Tuning a nanobody against a glyoxalase

The target was a glyoxalase, possibly a single domain of it: MILETYVRVFVDPGVLDRTIDFYRSLLSGVVSLRFAYPQQELELAAVSSEKLSVLIIAGTAEKRVPFEATRLTIKVDNLETMIAALLNGSADQLEPIQTTPVGRKTRFRHADGTVVEYVDHVDPRSTVPQSS

The binder began as this nanobody: EVQLVESGGGLVQPGGSLTLSCAASGFTFRYFVMAWYRQAPGKKRELVAGISTRGGTKYADSVKGRFTISRDNAKNSVYLQMNSLRAEDTAVYYCAAVSELLQPSDDDLFYWGQGTLVTVSS

Structure prediction before any mutation:
Amino acid sequence: MILETYVRVFVDPGVLDRTIDFYRSLLSGVVSLRFAYPQQELELAAVSSEKLSVLIIAGTAEKRVPFEATRLTIKVDNLETMIAALLNGSADQLEPIQTTPVGRKTRFRHADGTVVEYVDHVDPRSTVPQSS
Amino acid sequence: EVQLVESGGGLVQPGGSLTLSCAASGFTFRYFVMAWYRQAPGKKRELVAGISTRGGTKYADSVKGRFTISRDNAKNSVYLQMNSLRAEDTAVYYCAAVSELLQPSDDDLFYWGQGTLVTVSS
């Protein structure tokens, strides 16, 4: 089962704050994550809501390119079940399952070319900790 | 500059307890997954415990019920309470920080501390 979906949104530097404000209002959401990633020269923020979340990646076009291929991050309750369904649907696994300190992840290219990161996670929902 | 500084290691007898601490600076602490890893002589580094930005925890099977990871976002610190210590827990323990949503490569995305030695012996 899909538990949460993050749509990736890419913006120029200096636009991050107003992009956060736009998605907070549009989604009635909260900022669930925000940090600078200086090694990659990026600034990241997530706006989470009950129905949809966005991951905003701010940086120059040059610095965003390595991350733009992945369109979505999808949290699932059972990674193996999702992998089986993806392989049955002719999706290609781009890397083996990787362990993280709080879960596991892998990426697939769907038959239509869409690249999606699939994760399981110790937090079954990562939407708003408080009601919006 | 990112820094992770571990403390609290030392010599302890089997059955004893230790608390490890890690003080973080140079990044927005509350937005990072924090973890403890350990490496015993001749072994590969292994995950001991992880804690998400929302407080969710994951433990290696070998430490479940004995170790507790916690974080204090106000102090930019993560802790590992280690109880009922055994000889096989002897290792260098490392604090680590990682983003949970942007991981093209583990080496490129992890910040690591220098480690603190825990020795469990009679």

Residues are numbered sequentially along each chain, not by an antibody scheme. The site included a hydrophobic strand surface (target Y6, L33, F35, Y37, L44 and L55), covered by the binder's CDR1 and CDR3 loops. Nearby, a target loop carrying P101 and V102 rested against several binder side chains, while CDR2 reached toward target D123. All structures and binding outcomes here were computed rather than measured. Each mutant was built from and compared with the current lead, initially the starting nanobody.

The first change, R54W, replaced a CDR2 arginine that lay against target S126. Predicted affinity was severely compromised. No reliable pose emerged to explain why, though a bulky ring may suit this polar edge poorly.

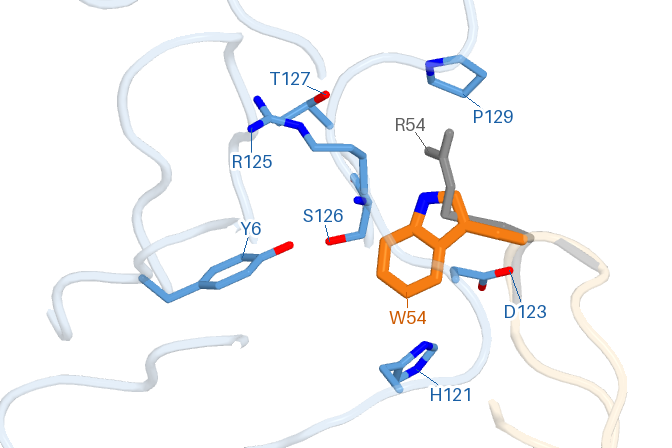
R54W overlaid on the earlier pose near target D123 and S126, with the old side chain gray, the new one orange and target residues blue. Dashes in these pictures mark polar contacts in a single prediction; the description keeps to bonds found in a majority of the models.

S99P and D108N came together in CDR3, where S99 touched target F35 and D108 grazed target Q40. The pair probably improved binding, according to the prediction, and became the current lead. Binder P99 met both target F35 and Y37, while N108 made no lasting contact. Binder S105 gained a hydrogen bond to target Q98, although binder R54, G56 and V98 lost contacts. Proline may have stiffened the loop against the aromatic rings, but neither change was tested alone.

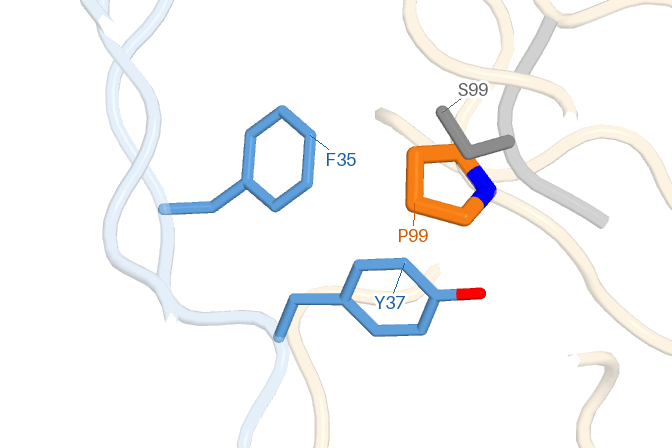
S99P beside target F35 and Y37.

Y31F removed the hydroxyl from a CDR1 tyrosine resting on target L33 and F35. The mutant was predicted to be less able to bind. The new ring touched target S32, L33 and R34 but left F35, suggesting that the hydroxyl had helped position it.

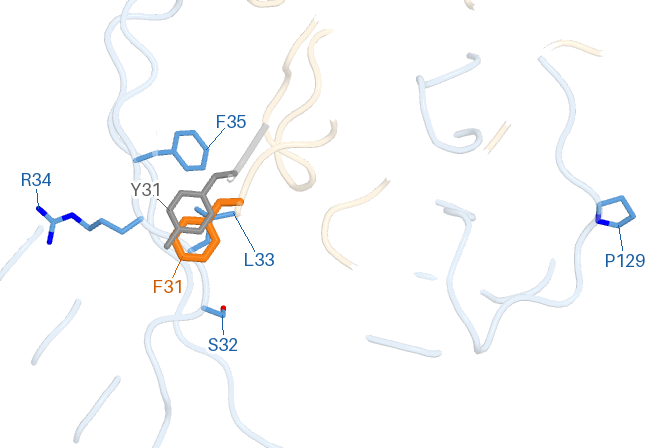
Y31F along target S32 to F35.

P104E replaced a CDR3 proline that only brushed target Y37, F67 and K105. Modelled affinity fell. The glutamate formed salt bridges with target R8 and K105 and leaned on F67, but also approached target E117. Repulsion there, or lost loop rigidity, may have outweighed the new pairings.

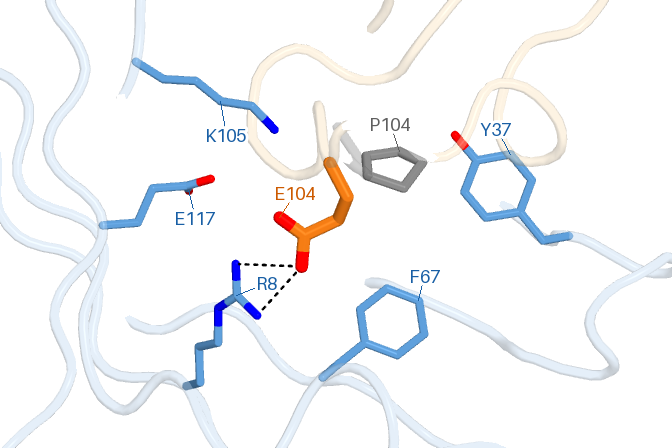
P104E among target R8, F67, K105 and E117.

L101Y and Q103D altered a CDR3 leucine nestled against target Y6, L33 and L55, and a glutamine whose backbone hydrogen-bonded to target K105. Together they were expected to impair binding. The tyrosine kept only target Y6, while the aspartate paired with target K105 close to the like-charged E117. An oversized ring or charge repulsion could have been responsible.

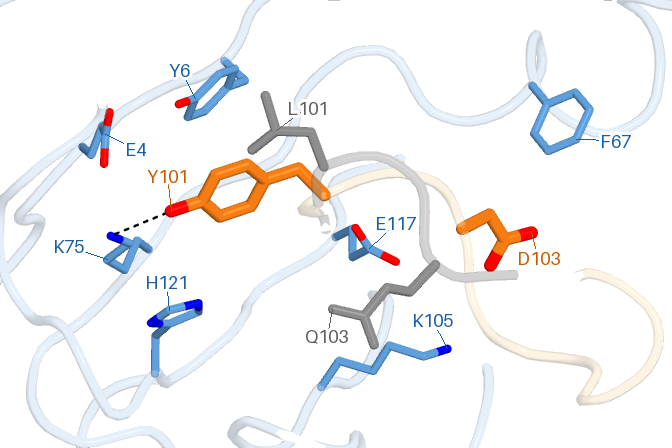
L101Y and Q103D near target Y6, K105 and E117.

Y31T shortened the side chain on target L33 and F35, and its partner I51V trimmed a CDR2 residue grazing target V102. This mutant was computed to be far less able to bind. The threonine scarcely reached target S32 and L33, while the valine stayed marginal. Lost aromatic packing seemed the likelier cause, though the changes were not separated.

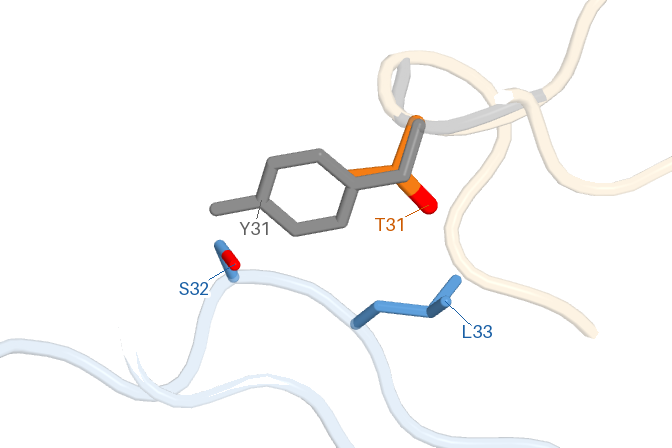
Y31T near target S32 and L33, with the old binder overlaid on the new pose.

K58M was combined with P99W. In CDR2, K58 hydrogen-bonded to the backbone of target T100 and G103, while binder P99 sat on target F35 and Y37. Predicted affinity was reduced. Methionine packed along the same target loop without those bonds. Tryptophan took over target L33 and L55 from binder L101, so both lost polar bonds and crowding were plausible costs.

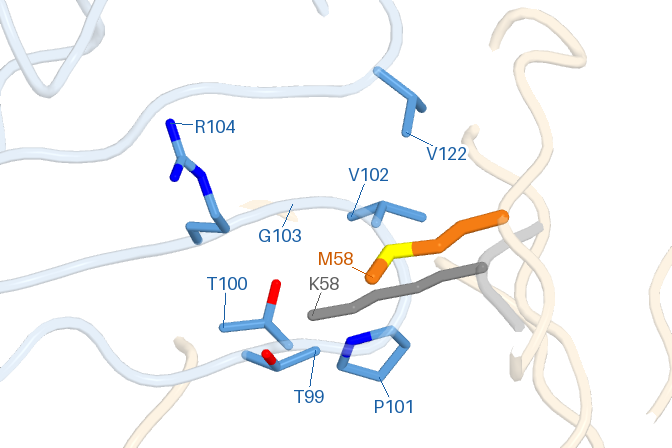
K58M beside the target segment from T99 to R104.

R54I replaced an arginine that, in the current lead, only skimmed target D123, S126 and V128. Modelling indicated that it probably impaired binding. Isoleucine did pack against target D123 and P124, so contacts alone did not explain the loss. As with tryptophan, a hydrophobic residue may have been a poor match for this edge.

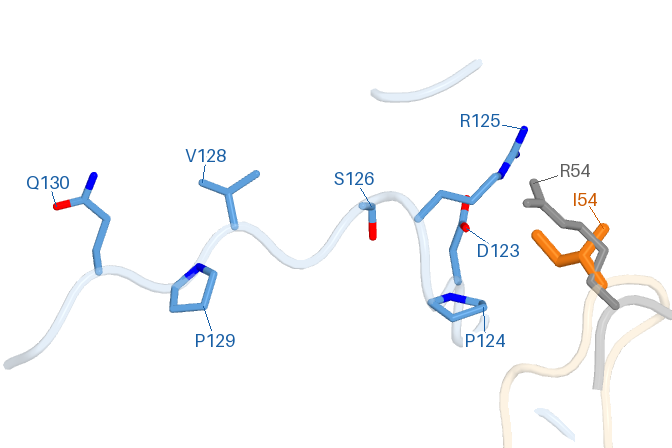
R54I near target D123, P124 and S126.

Y31V and S52Y changed the tyrosine on target L33 and F35, and a CDR2 serine that touched target V102 and hydrogen-bonded to D123. The pair was predicted to leave the binder much less able to bind. No dependable pose was found, so a gap at one site and crowding at the other remained guesses.

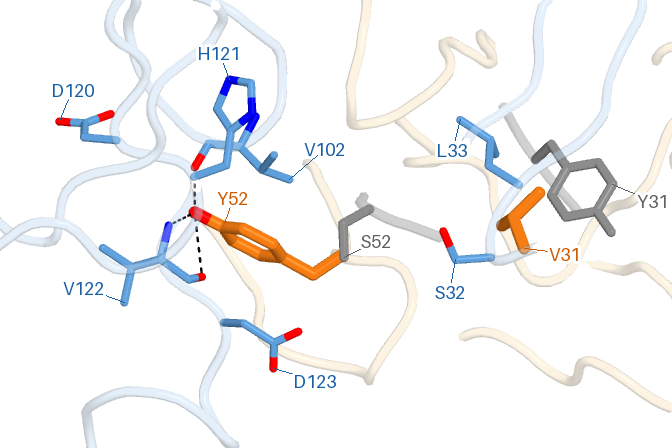
S52Y and Y31V with target L33, V102 and D123.

S52H alone replaced that same serine between target V102 and D123. Computed affinity was roughly conserved, and the change was not kept. Histidine lost the hydrogen bond but lay against target V102, V122 and P124, and binder R54 gained a backbone hydrogen bond with target P124. These gains apparently balanced the loss.

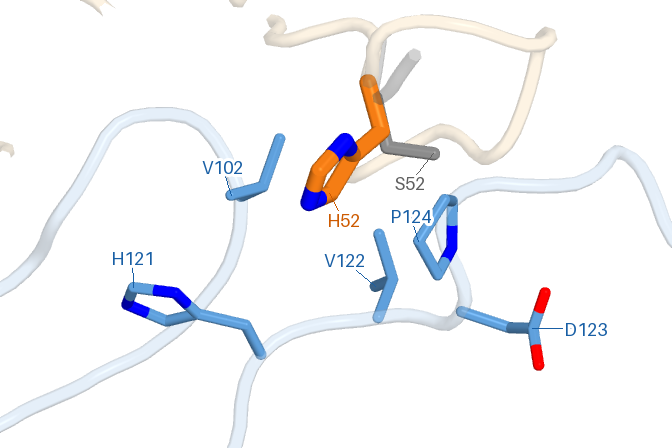
S52H among target V102, V122, D123 and P124.

G50E added a side chain to a CDR2 glycine in faint contact with target P101 and V102. It was expected to impair binding greatly. The complex could not be placed with confidence, perhaps because there was little room for a charged group beside this nonpolar loop.

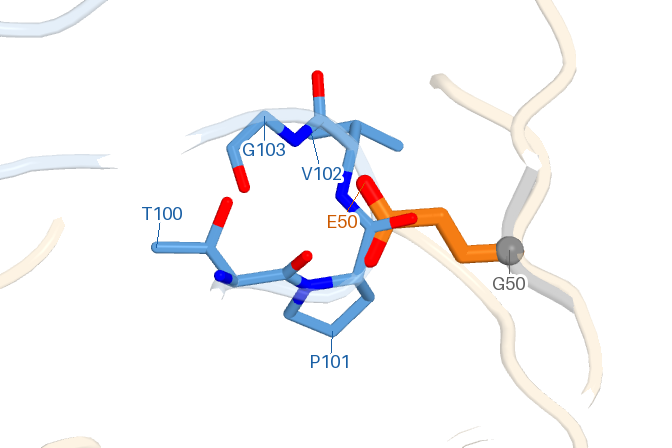
G50E overlaid on the earlier pose beside target P101 and V102.

K58Q and E100K replaced the lysine bonded to the backbone of target T100 and G103, and a CDR3 glutamate that hydrogen-bonded to target H121 near the acidic D123. The mutant was modelled as far less able to bind. It gave no trustworthy pose, but disrupting two hydrogen-bonding sites may have cost more than any relief of repulsion.

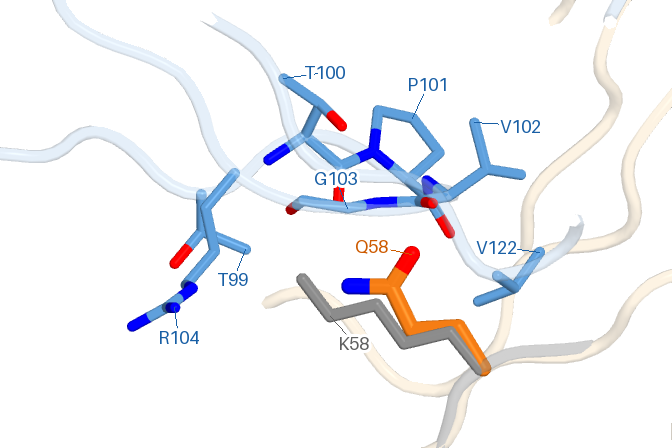
K58Q overlaid on the earlier pose near target T100 and G103.

G56L enlarged a CDR2 glycine lying just within reach of target V122 and D123. Predicted affinity was compromised. Leucine merely brushed target V102 and D123, so it may have sacrificed glycine's backbone freedom for little packing.

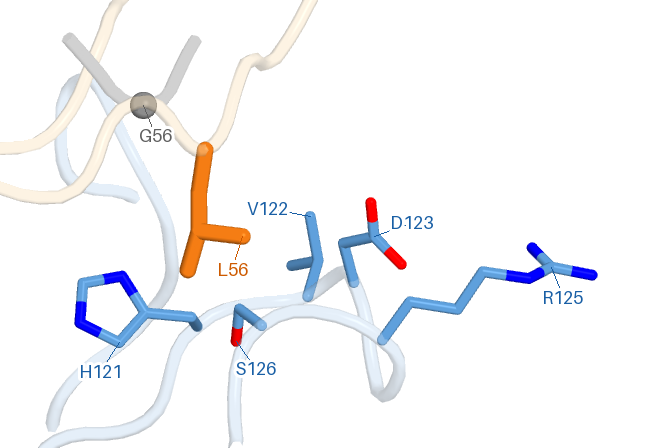
G56L near target V122 and D123.

L101V shortened the CDR3 leucine on target Y6, L33 and L55. It probably improved binding in the model, and was carried forward. Valine kept all those partners and added target F35. Binder T28 also reached target F35, binder L102 met target Y37, and binder L109 met target P66. The compact side chain seemingly let the surrounding loops settle closer.

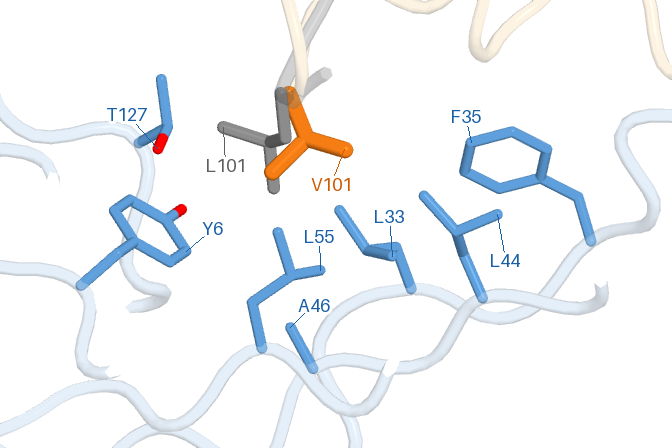
L101V among target Y6, L33, F35 and L55.

Y31L and S105P replaced the tyrosine on target L33 and F35, and the CDR3 serine hydrogen-bonded to target Q98. The binder was predicted to be much less able to bind. The pose shifted, leucine held only target L33, and binder T28 lost target F35. Proline touched target Q98 and K105 without the hydrogen bond. Either change could have unsettled the interface.

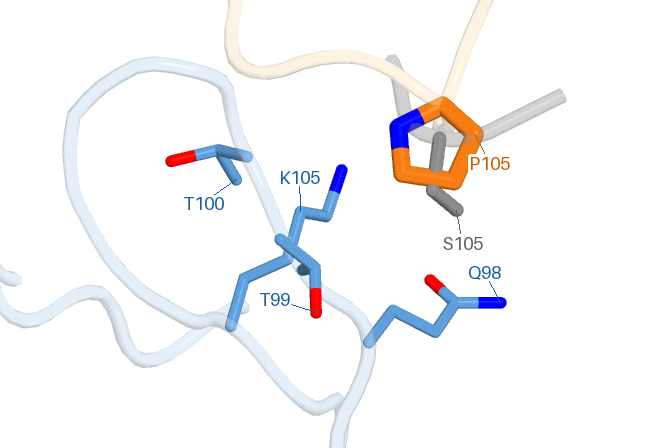
S105P beside target Q98 and K105.

The best design overall carried S99P, L101V and D108N, and was predicted to bind far better than the start, with a confidently modelled interface: EVQLVESGGGLVQPGGSLTLSCAASGFTFRYFVMAWYRQAPGKKRELVAGISTRGGTKYADSVKGRFTISRDNAKNSVYLQMNSLRAEDTAVYYCAAVPEVLQPSDDNLFYWGQGTLVTVSS

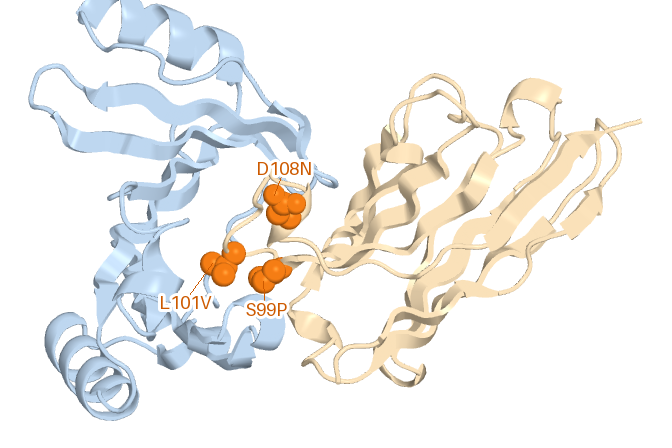
The final complex, with the target pale blue, the binder pale orange and the changed side chains as orange spheres.

Against this target, the predictions favored compact nonpolar residues on the hydrophobic strands: binder P99 (tested alongside D108N) on target F35 and Y37, and binder V101 on target Y6, L33, F35 and L55. Binder Y31, F32 and L102 completed that patch, and tyrosine at 31 outperformed even phenylalanine. Binder V33, A35, L47 and F110 surrounded target P101, though they were never varied.

Around this core, the predictions favored keeping the hydrogen-bonding side chains of binder K58, E100 and S105, on evidence from paired changes only, while binder position 52 accepted serine or histidine. They argued against replacing binder G50 or G56 with the larger residues tried, hydrophobic residues at 54, and probably large rings at 99 or 101. Mutants placing an acid near target E117 also lost predicted affinity, even when they gained salt bridges.